The starting design was a 113-residue nanobody directed at a nucleotidyltransferase domain protein from Clostridia. It sat against a largely helical, aromatic patch of the target, using both its CDR loops and its framework. No experiments stand behind the structures or binding outcomes described here; all are predictions.

Target sequence: MNSIHDILLGFSQDVKRILGDKLTKIILYGSYARGEERVNSDIDIMILTTLTEAEIEKVETTVFDLAFDYEMRYFVEISVIIKNEEHFNYWLGALPFYDNVKKEGILING

Starting nanobody: QVQLQESGGGLVQAGGSLRLSCAASGNISSNDMYGWYRQAPGKEREFVAAIISPRGTDYADSVKGRFTISRDNAKNTVYLQMNSLKPEDTAVYYCASVDDHYWGQGTQVTVSS

The predicted pose of the binder on its target:
């Protein structure tokens, strides 16, 4: 497994094992989504879930540890943000960061 | 339940500076995203600045280079440093807890020419 796409597909499958039916979307954004990445660019990932913010806090360490394992195995840098999907949608139109994720993001699990 | 209390607004001459504060209280352990918005009379509320993560910030084009958002975790307070103020910056400024969908009551900033 050597391509960024194959690495992220494997990562997304492992995230699905952690979150189960609560996972709604995994989105690649930032320089990799725009095709502007450099050798040491972060792979920027947003995970959308039906979990509440409190429930997200309980699982974040597990997901961040998973991302770290991928970083060590494949020599990449992965930056992960986990948010509730209704919260993400509520802010569309009012928070440019989320607007940009929506506009340029590439859905990995769907 | 998060509560937000803005302060630091007032009357200032064009070219001057103000520092707005937003004190957060209540159950804030899950909150890591805050924003500042503003609303001028007869206009819609507009985005000014946000803290996306401990390292990330975002600004409206109209305020880039003049305004700086920051956070003091020890005081649970978010700041908006506003420099080189212009009459068009006149508005009620609102602090928002993005994660909790909560808004402060607002603080008036008036910039005279």
């Amino acid at each position: 497994m050597n391509s960024i796409h194959d690495i992220l597909l494997g990562f997304s499958q492992d995230v699905k094992r952690i979150l189960g039916d609560k996972l709604t979307k995994i989105i690649l954004y930032g320089s990799y989504a725009r095709g502007e990445e450099r050798v040491n660019s972060d792979i920027d990932i947003m995970i959308l879930t039906t979990l509440t913010e409190a429930e997200i806090e309980k699982v974040e360490t597990t997901v961040f540890d998973l991302a770290f394992d991928y970083e060590m195995r494949y020599f990449v840098e992965i930056s992960v943000i986990i948010k509730n999907e209704e919260h993400f949608n509520y802010w569309l139109g009012a928070l440019p960061f989320y607007d940009n994720v929506k506009k340029e993001g590439i859905l990995i699990n769907g | 339940q998060v509560q937000l209390q803005e302060s630091g607004g007032g009357l200032v001459q064009a070219g001057g500076s103000l520092r707005l504060s937003c004190a957060a209280s209540g159950n804030i352990s899950s909150n890591d995203m805050y924003g500042w918005y503003r609303q001028a009379p007869g206009k819609e509320r507009e985005f000014v600045a946000a803290i996306i993560s401990p390292r990330g910030t975002d600004y409206a084009d109209s305020v880039k280079g003049r305004f700086t958002i920051s956070r003091d975790n020890a005081k649970n307070t978010v700041y908006l440093q506003m420099n080189s103020l212009k009459p068009e910056d006149t508005a009620v400024y609102y602090c928002a807890s993005v994660d909790d969908h909560y808004w402060g009551q607002g603080t008036q900033v008036t910039v005279s020419s």

Numbering is sequential along each chain, and residues belong to the nanobody unless marked as the target's. Framework Tyr37 and Trp103, with CDR3 Val98 and His101, gathered around target Trp91. Tyr37 also hydrogen-bonded to the backbone of target Ala94, and the Val98 backbone to target His87 and Trp91. Phe47, Ile52 and Met33 lay against target Pro96, Phe97 and Tyr98, respectively, while Asp99 formed a salt bridge with target Lys83. Each variant was built on, and compared with, the best design up to that point, termed the baseline.

The first variant combined Ile52 to Phe in CDR2 with Asp99 to Gln in CDR3, and it underperformed in silico. Phe52 still rested on target Phe97. Gln99 lay against target Glu53 without the like-charge pairing that Asp99 had there, but gave up the salt bridge to target Lys83. That bridge may have been worth more than the relief from repulsion, although the bulkier residue 52 could also have contributed.

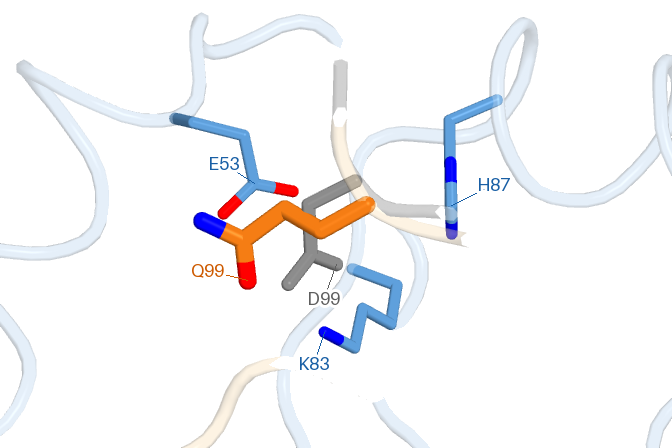
Asp99 to Gln near target Glu53, Lys83 and His87, with the old side chain in gray, the new one in orange and target residues in blue. Here and below, any dashes link polar atoms that lie close in one sampled model; a bond that most other predictions lack is treated as absent in the text.

Ser30 to Pro in CDR1, paired with His101 to Asp in CDR3, left predicted binding essentially unchanged. Neither residue at position 30 made a lasting target contact. Asp101 kept the histidine's hydrogen bond to target His87 and its packing on target His87 and Tyr90, while hydrogen-bonding to target Trp91 instead of packing on it. A ring thus seemed dispensable here. The starting design remained the baseline.

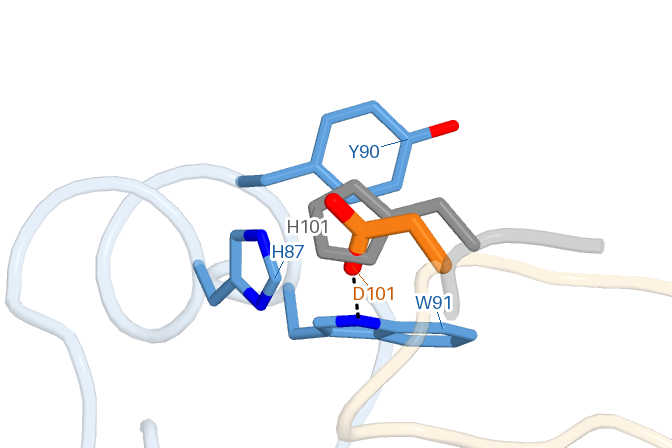
His101 to Asp beside target His87, Tyr90 and Trp91.

With Asp32 to Leu in CDR1 and Asp99 to Val, the nanobody was predicted to bind far worse. It could not be placed reliably on the target. Asp32 had made no stable contact, whereas valine at 99 could not supply the charge that had paired with target Lys83, making that mutation the more obvious suspect.

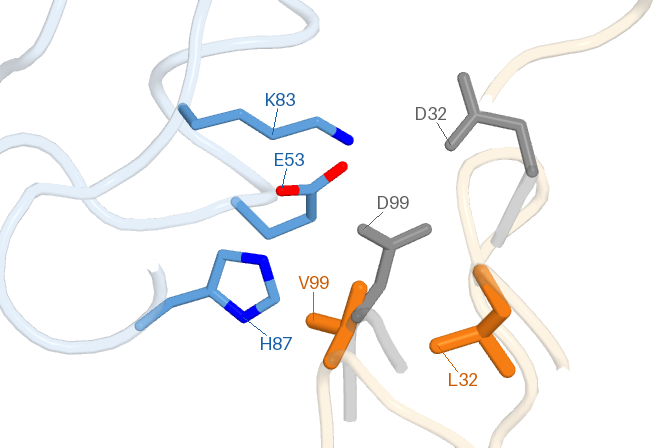
Asp99 to Val and Asp32 to Leu, shown with target Glu53, Lys83 and His87.

For Ile52 to Ser with His101 to Gln, the predicted effect was strongly negative, and no dependable binding geometry emerged. A small, polar serine would poorly replace the hydrocarbon surface that Ile52 offered target Phe97. Glutamine might also have disturbed the contacts of His101 with target His87, Tyr90 and Trp91.

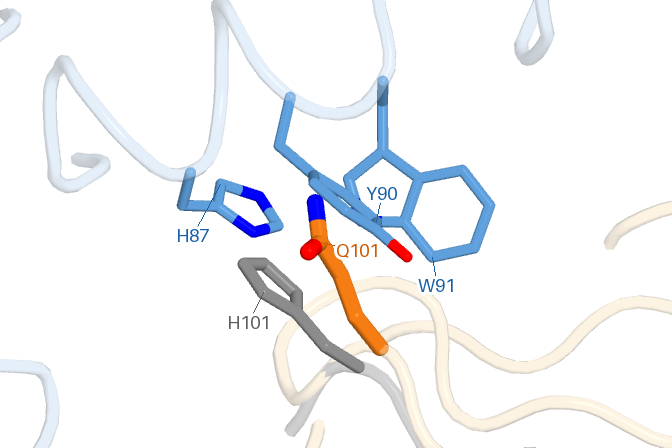
His101 to Gln near target His87, Tyr90 and Trp91, with the variant superposed on the baseline pose.

Ala50 to Gln in CDR2 and Ala96 to Ile in CDR3 were together expected to hurt badly. The alanines had only grazed target Leu95 and Trp91, respectively. Larger side chains may have crowded the interface or the nanobody itself, but the variant's position was too uncertain to tell.

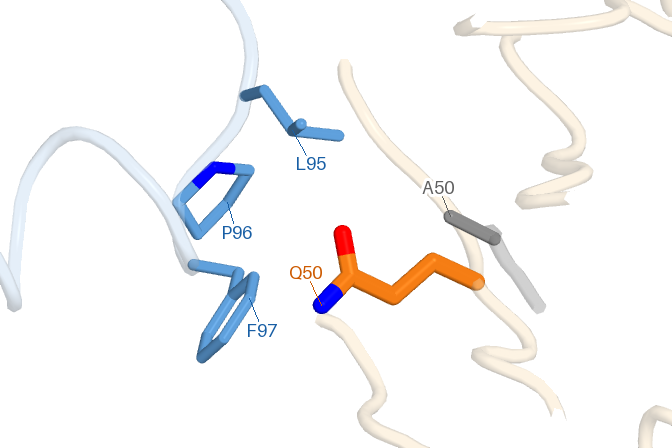
Ala50 to Gln beside target Leu95, Pro96 and Phe97.

A variant carrying Ile52 to Thr and, in CDR3, Ser97 to Thr underperformed by a wide margin in silico, with no well-defined complex. Threonine is branched like isoleucine but shorter and polar, and so plausibly a poorer partner for target Phe97. The added methyl at 97, where serine had just brushed target Trp91, was not tested separately.

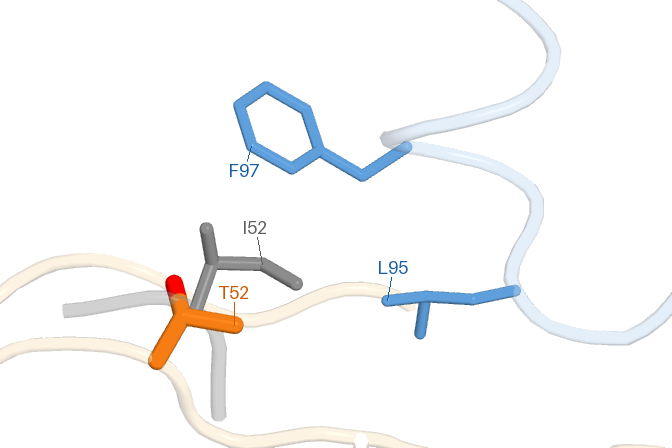
Ile52 to Thr near target Leu95 and Phe97, with the variant overlaid on the baseline pose.

Ala50 to Asp with Asp99 to Thr was predicted to bind much worse, and its placement was unresolved. The pair introduced a charge where alanine had bordered hydrophobic target Leu95, and removed the one that had engaged target Lys83. Either could have accounted for the loss.

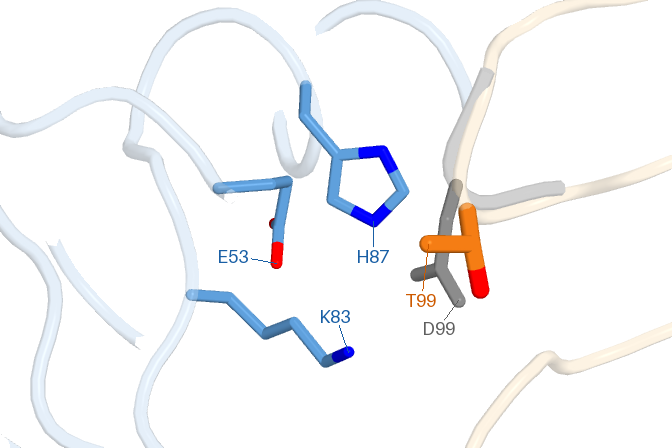
Asp99 to Thr alongside target Glu53, Lys83 and His87.

Ser29 to Asn in CDR1 and Gly56 to Leu in CDR2 together outperformed the starting design in silico. Neither position had previously held a steady contact. Asn29 now hydrogen-bonded to target Glu57, and Leu56 joined Ile52 on the ring of target Phe97. Met33 also reached target Lys83 and Phe47 reached target Leu95, although Asp32 came close to the like-charged target Glu57. Widening the interface with a donor for a carboxylate and a hydrophobe for an aromatic ring probably explained the gain. This variant became the baseline.

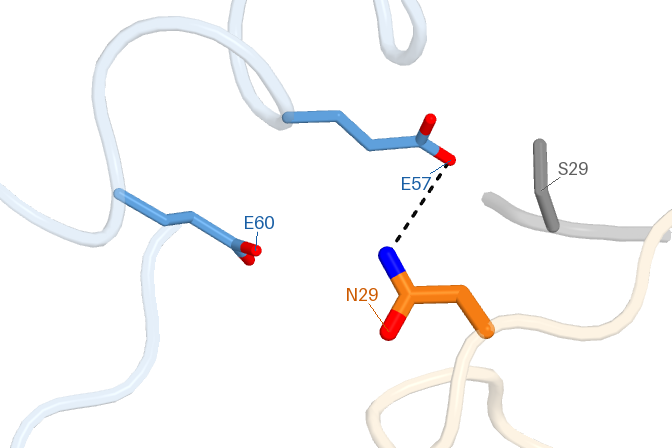
Ser29 to Asn near target Glu57 and Glu60, with the previous binder superposed on the variant's pose.

The predicted effect of Met33 to Ile in CDR1, combined with His101 to Asp, was positive. Ile33 preserved the methionine's packing on target Lys83 and Tyr98 and added target Leu95, which Phe47 ceased to touch. Asp101 retained contact with target Tyr90 and a hydrogen bond to target Trp91 but no longer packed on the latter. The Asn31 backbone gained a hydrogen bond to target Lys83. The branched isoleucine may have fitted this nonpolar surface better, though its share was not isolated. Both mutations were carried forward.

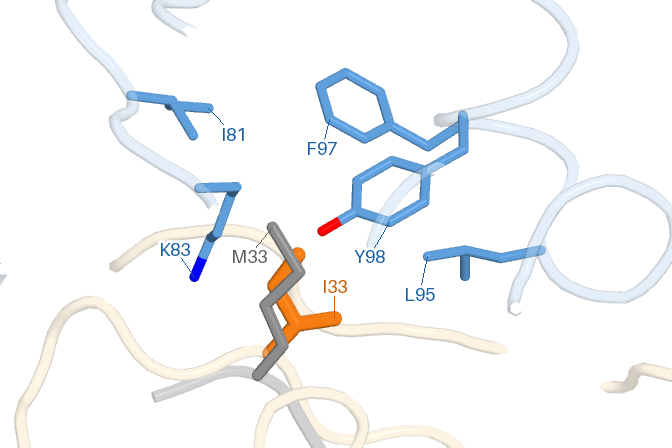
Met33 to Ile among target Ile81, Lys83, Leu95, Phe97 and Tyr98.

Changing Leu56 to Met and Asp99 to Leu was expected to hurt severely. Met56 stayed on target Phe97. Leu99 packed on target Glu53 and made a backbone hydrogen bond to target His87, but the salt bridge to target Lys83 was gone. All four replacements of Asp99 had now appeared in poorer variants, suggesting that its charge mattered despite the acidic neighbor.

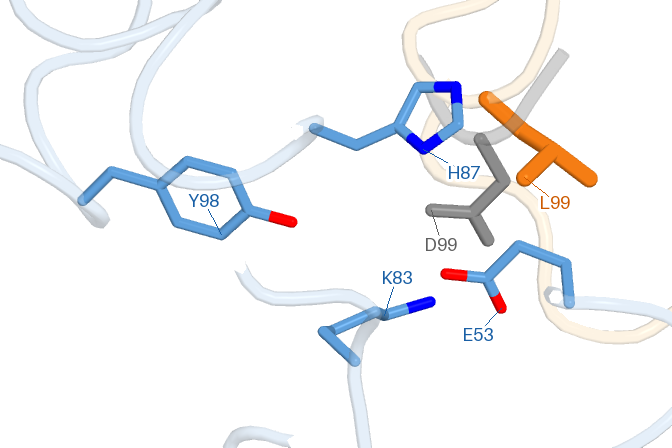
Asp99 to Leu with target Glu53, Lys83, His87 and Tyr98.

Ala50 to Leu together with Ile52 to Leu had a large negative predicted effect. Leu50 packed on target Leu95, which alanine had scarcely reached, but Leu52 left target Phe97 and only skimmed target Ile81. Ile33 picked up target Phe97, while Asp99 lost its packing on target Glu53. Both new residues were hydrophobic, so the difficulty probably lay in size and shape.

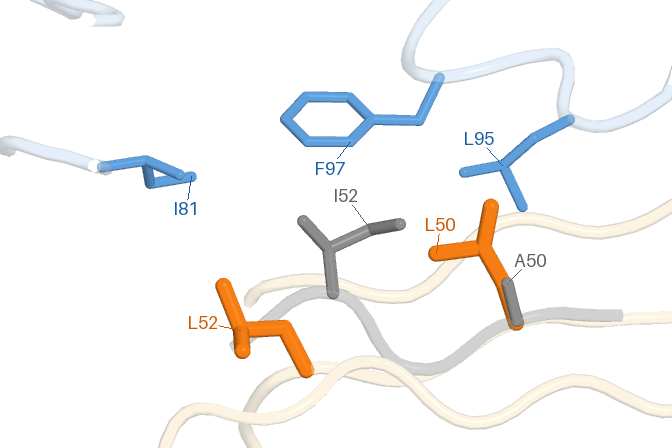
Ile52 to Leu and Ala50 to Leu near target Ile81, Leu95 and Phe97.

A variant with two CDR3 mutations, Ser97 to Gln and Asp100 to Phe, was predicted to bind better. Gln97 made no persistent contact, losing the serine's faint one with target Trp91. Asp100 had been only marginally in touch with target His87, whereas Phe100 packed on target Glu53. Asp101 gained a hydrogen bond to target Tyr90, and Ile33 lost target Leu95. The ring may have helped by covering the glutamate's aliphatic portion while removing a negative charge from its vicinity. The baseline took on both mutations.

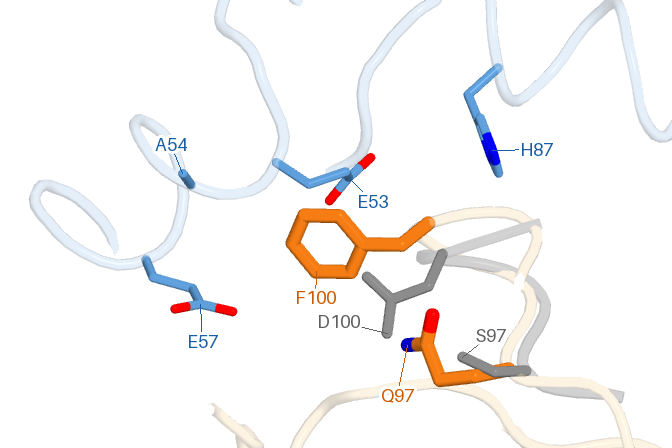
Asp100 to Phe and Ser97 to Gln, drawn with target Glu53, Ala54, Glu57 and His87.

In CDR1, Asp32 to Ser and Tyr34 to Met were jointly expected to help. Ser32 lightly touched target Glu57 and Lys83, ending the like-charge pairing between Asp32 and that glutamate. Position 34 had no steady target contact before or after. Asn31 now packed on target Phe64 and Ile33 regained target Leu95, while Asp101 let go of target Tyr90. Reduced repulsion was the simplest explanation, though Met34 might have acted indirectly. This became the new baseline.

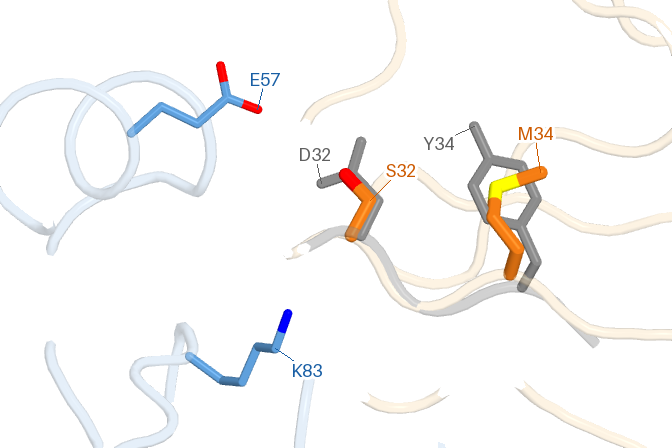
Asp32 to Ser and Tyr34 to Met, shown with target Glu57 and Lys83.

Asp58 to Glu in CDR2, combined with a reversion of Gln97 to Ser, underperformed in silico. Glu58 kept the aspartate's hydrogen bond to the backbone of target Phe97 and added packing on target Pro96 and Phe97. Ser97 again brushed target Trp91, and Asp101 returned to target Tyr90. Asn31 lost target Phe64, but otherwise the contacts offered little explanation for the decline.

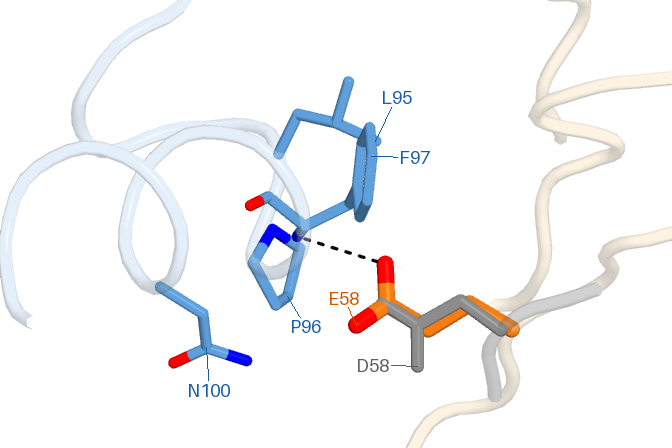
Asp58 to Glu beside target Leu95, Pro96, Phe97 and Asn100.

With Asn31 to Ile in CDR1 and Ile52 to Val, the design was predicted to bind worse. Ile31 retained the backbone hydrogen bond to target Lys83, but merely packed on target Glu60, to which asparagine had hydrogen-bonded, and lost target Phe64. The shorter Val52 held target Phe97 but not target Leu95, from which Phe47 also withdrew. The missing donor and the reduced hydrophobic reach were both plausible costs.

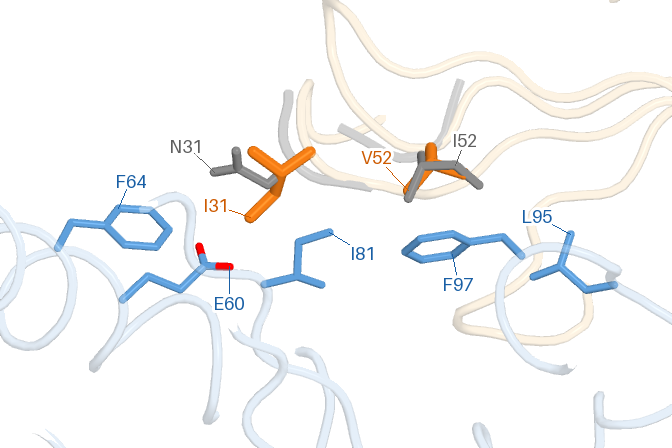
Asn31 to Ile and Ile52 to Val with target Glu60, Phe64, Ile81, Leu95 and Phe97.

The predicted effect of Ser32 to Ala with Leu56 to Met was neutral, and the baseline was kept. Ala32 still grazed target Lys83, though not target Glu57. Met56 packed on target Phe97 as leucine had, while Ile52 lost target Leu95. This apparent tolerance of Met56 pointed to Leu99 as the likelier liability in their earlier pairing.

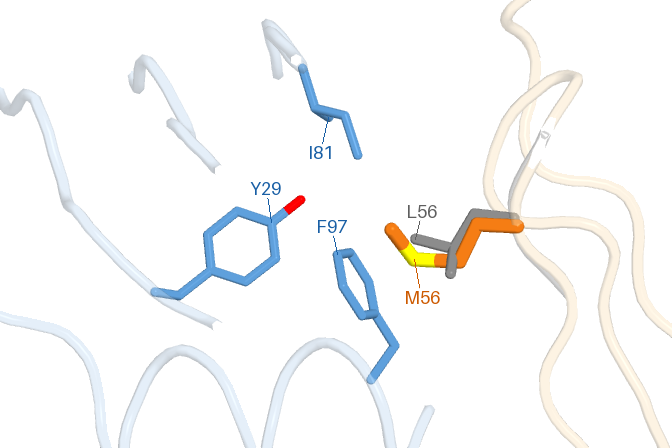
Leu56 to Met near target Tyr29, Ile81 and Phe97.

The best design overall was therefore the baseline established by Asp32 to Ser and Tyr34 to Met, which also carried Asn29, Ile33, Leu56, Gln97, Phe100 and Asp101. It was predicted to bind far better than the starting design, with a confidently modelled interface.

Final nanobody: QVQLQESGGGLVQAGGSLRLSCAASGNINSNSIMGWYRQAPGKEREFVAAIISPRLTDYADSVKGRFTISRDNAKNTVYLQMNSLKPEDTAVYYCAQVDFDYWGQGTQVTVSS

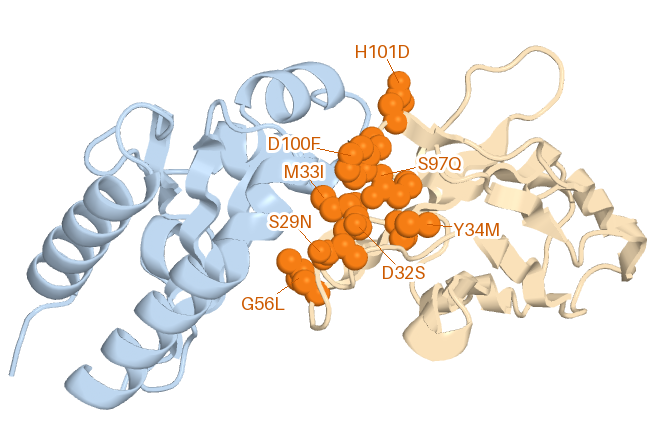
The final complex, with the target in pale blue, the nanobody in pale orange and side chains differing from the start as orange spheres.

For this target, the predictions favored a hydrophobic core with polar contacts around it, although mutations were always paired and individual preferences are inferred. Tyr37, Val98 and Trp103 on target Trp91, and Phe47 on target Leu95 and Pro96, were never varied but carried much of the interface. Target Leu95, Phe97 and Tyr98 were best served by aliphatic side chains: isoleucine at 33 and 52, and leucine or methionine at 56. The favored polar partners were Asp99 for target Lys83, Asp58 for the backbone of target Phe97, and asparagines at 29 and 31 for target Glu57 and Glu60. A small neutral residue at 32 and phenylalanine at 100 suited the target's acidic helical surface. The predictions argued against an acid at 32, enlarging Ala50, replacing Ile52 even with a close relative, and giving up the charge at 99.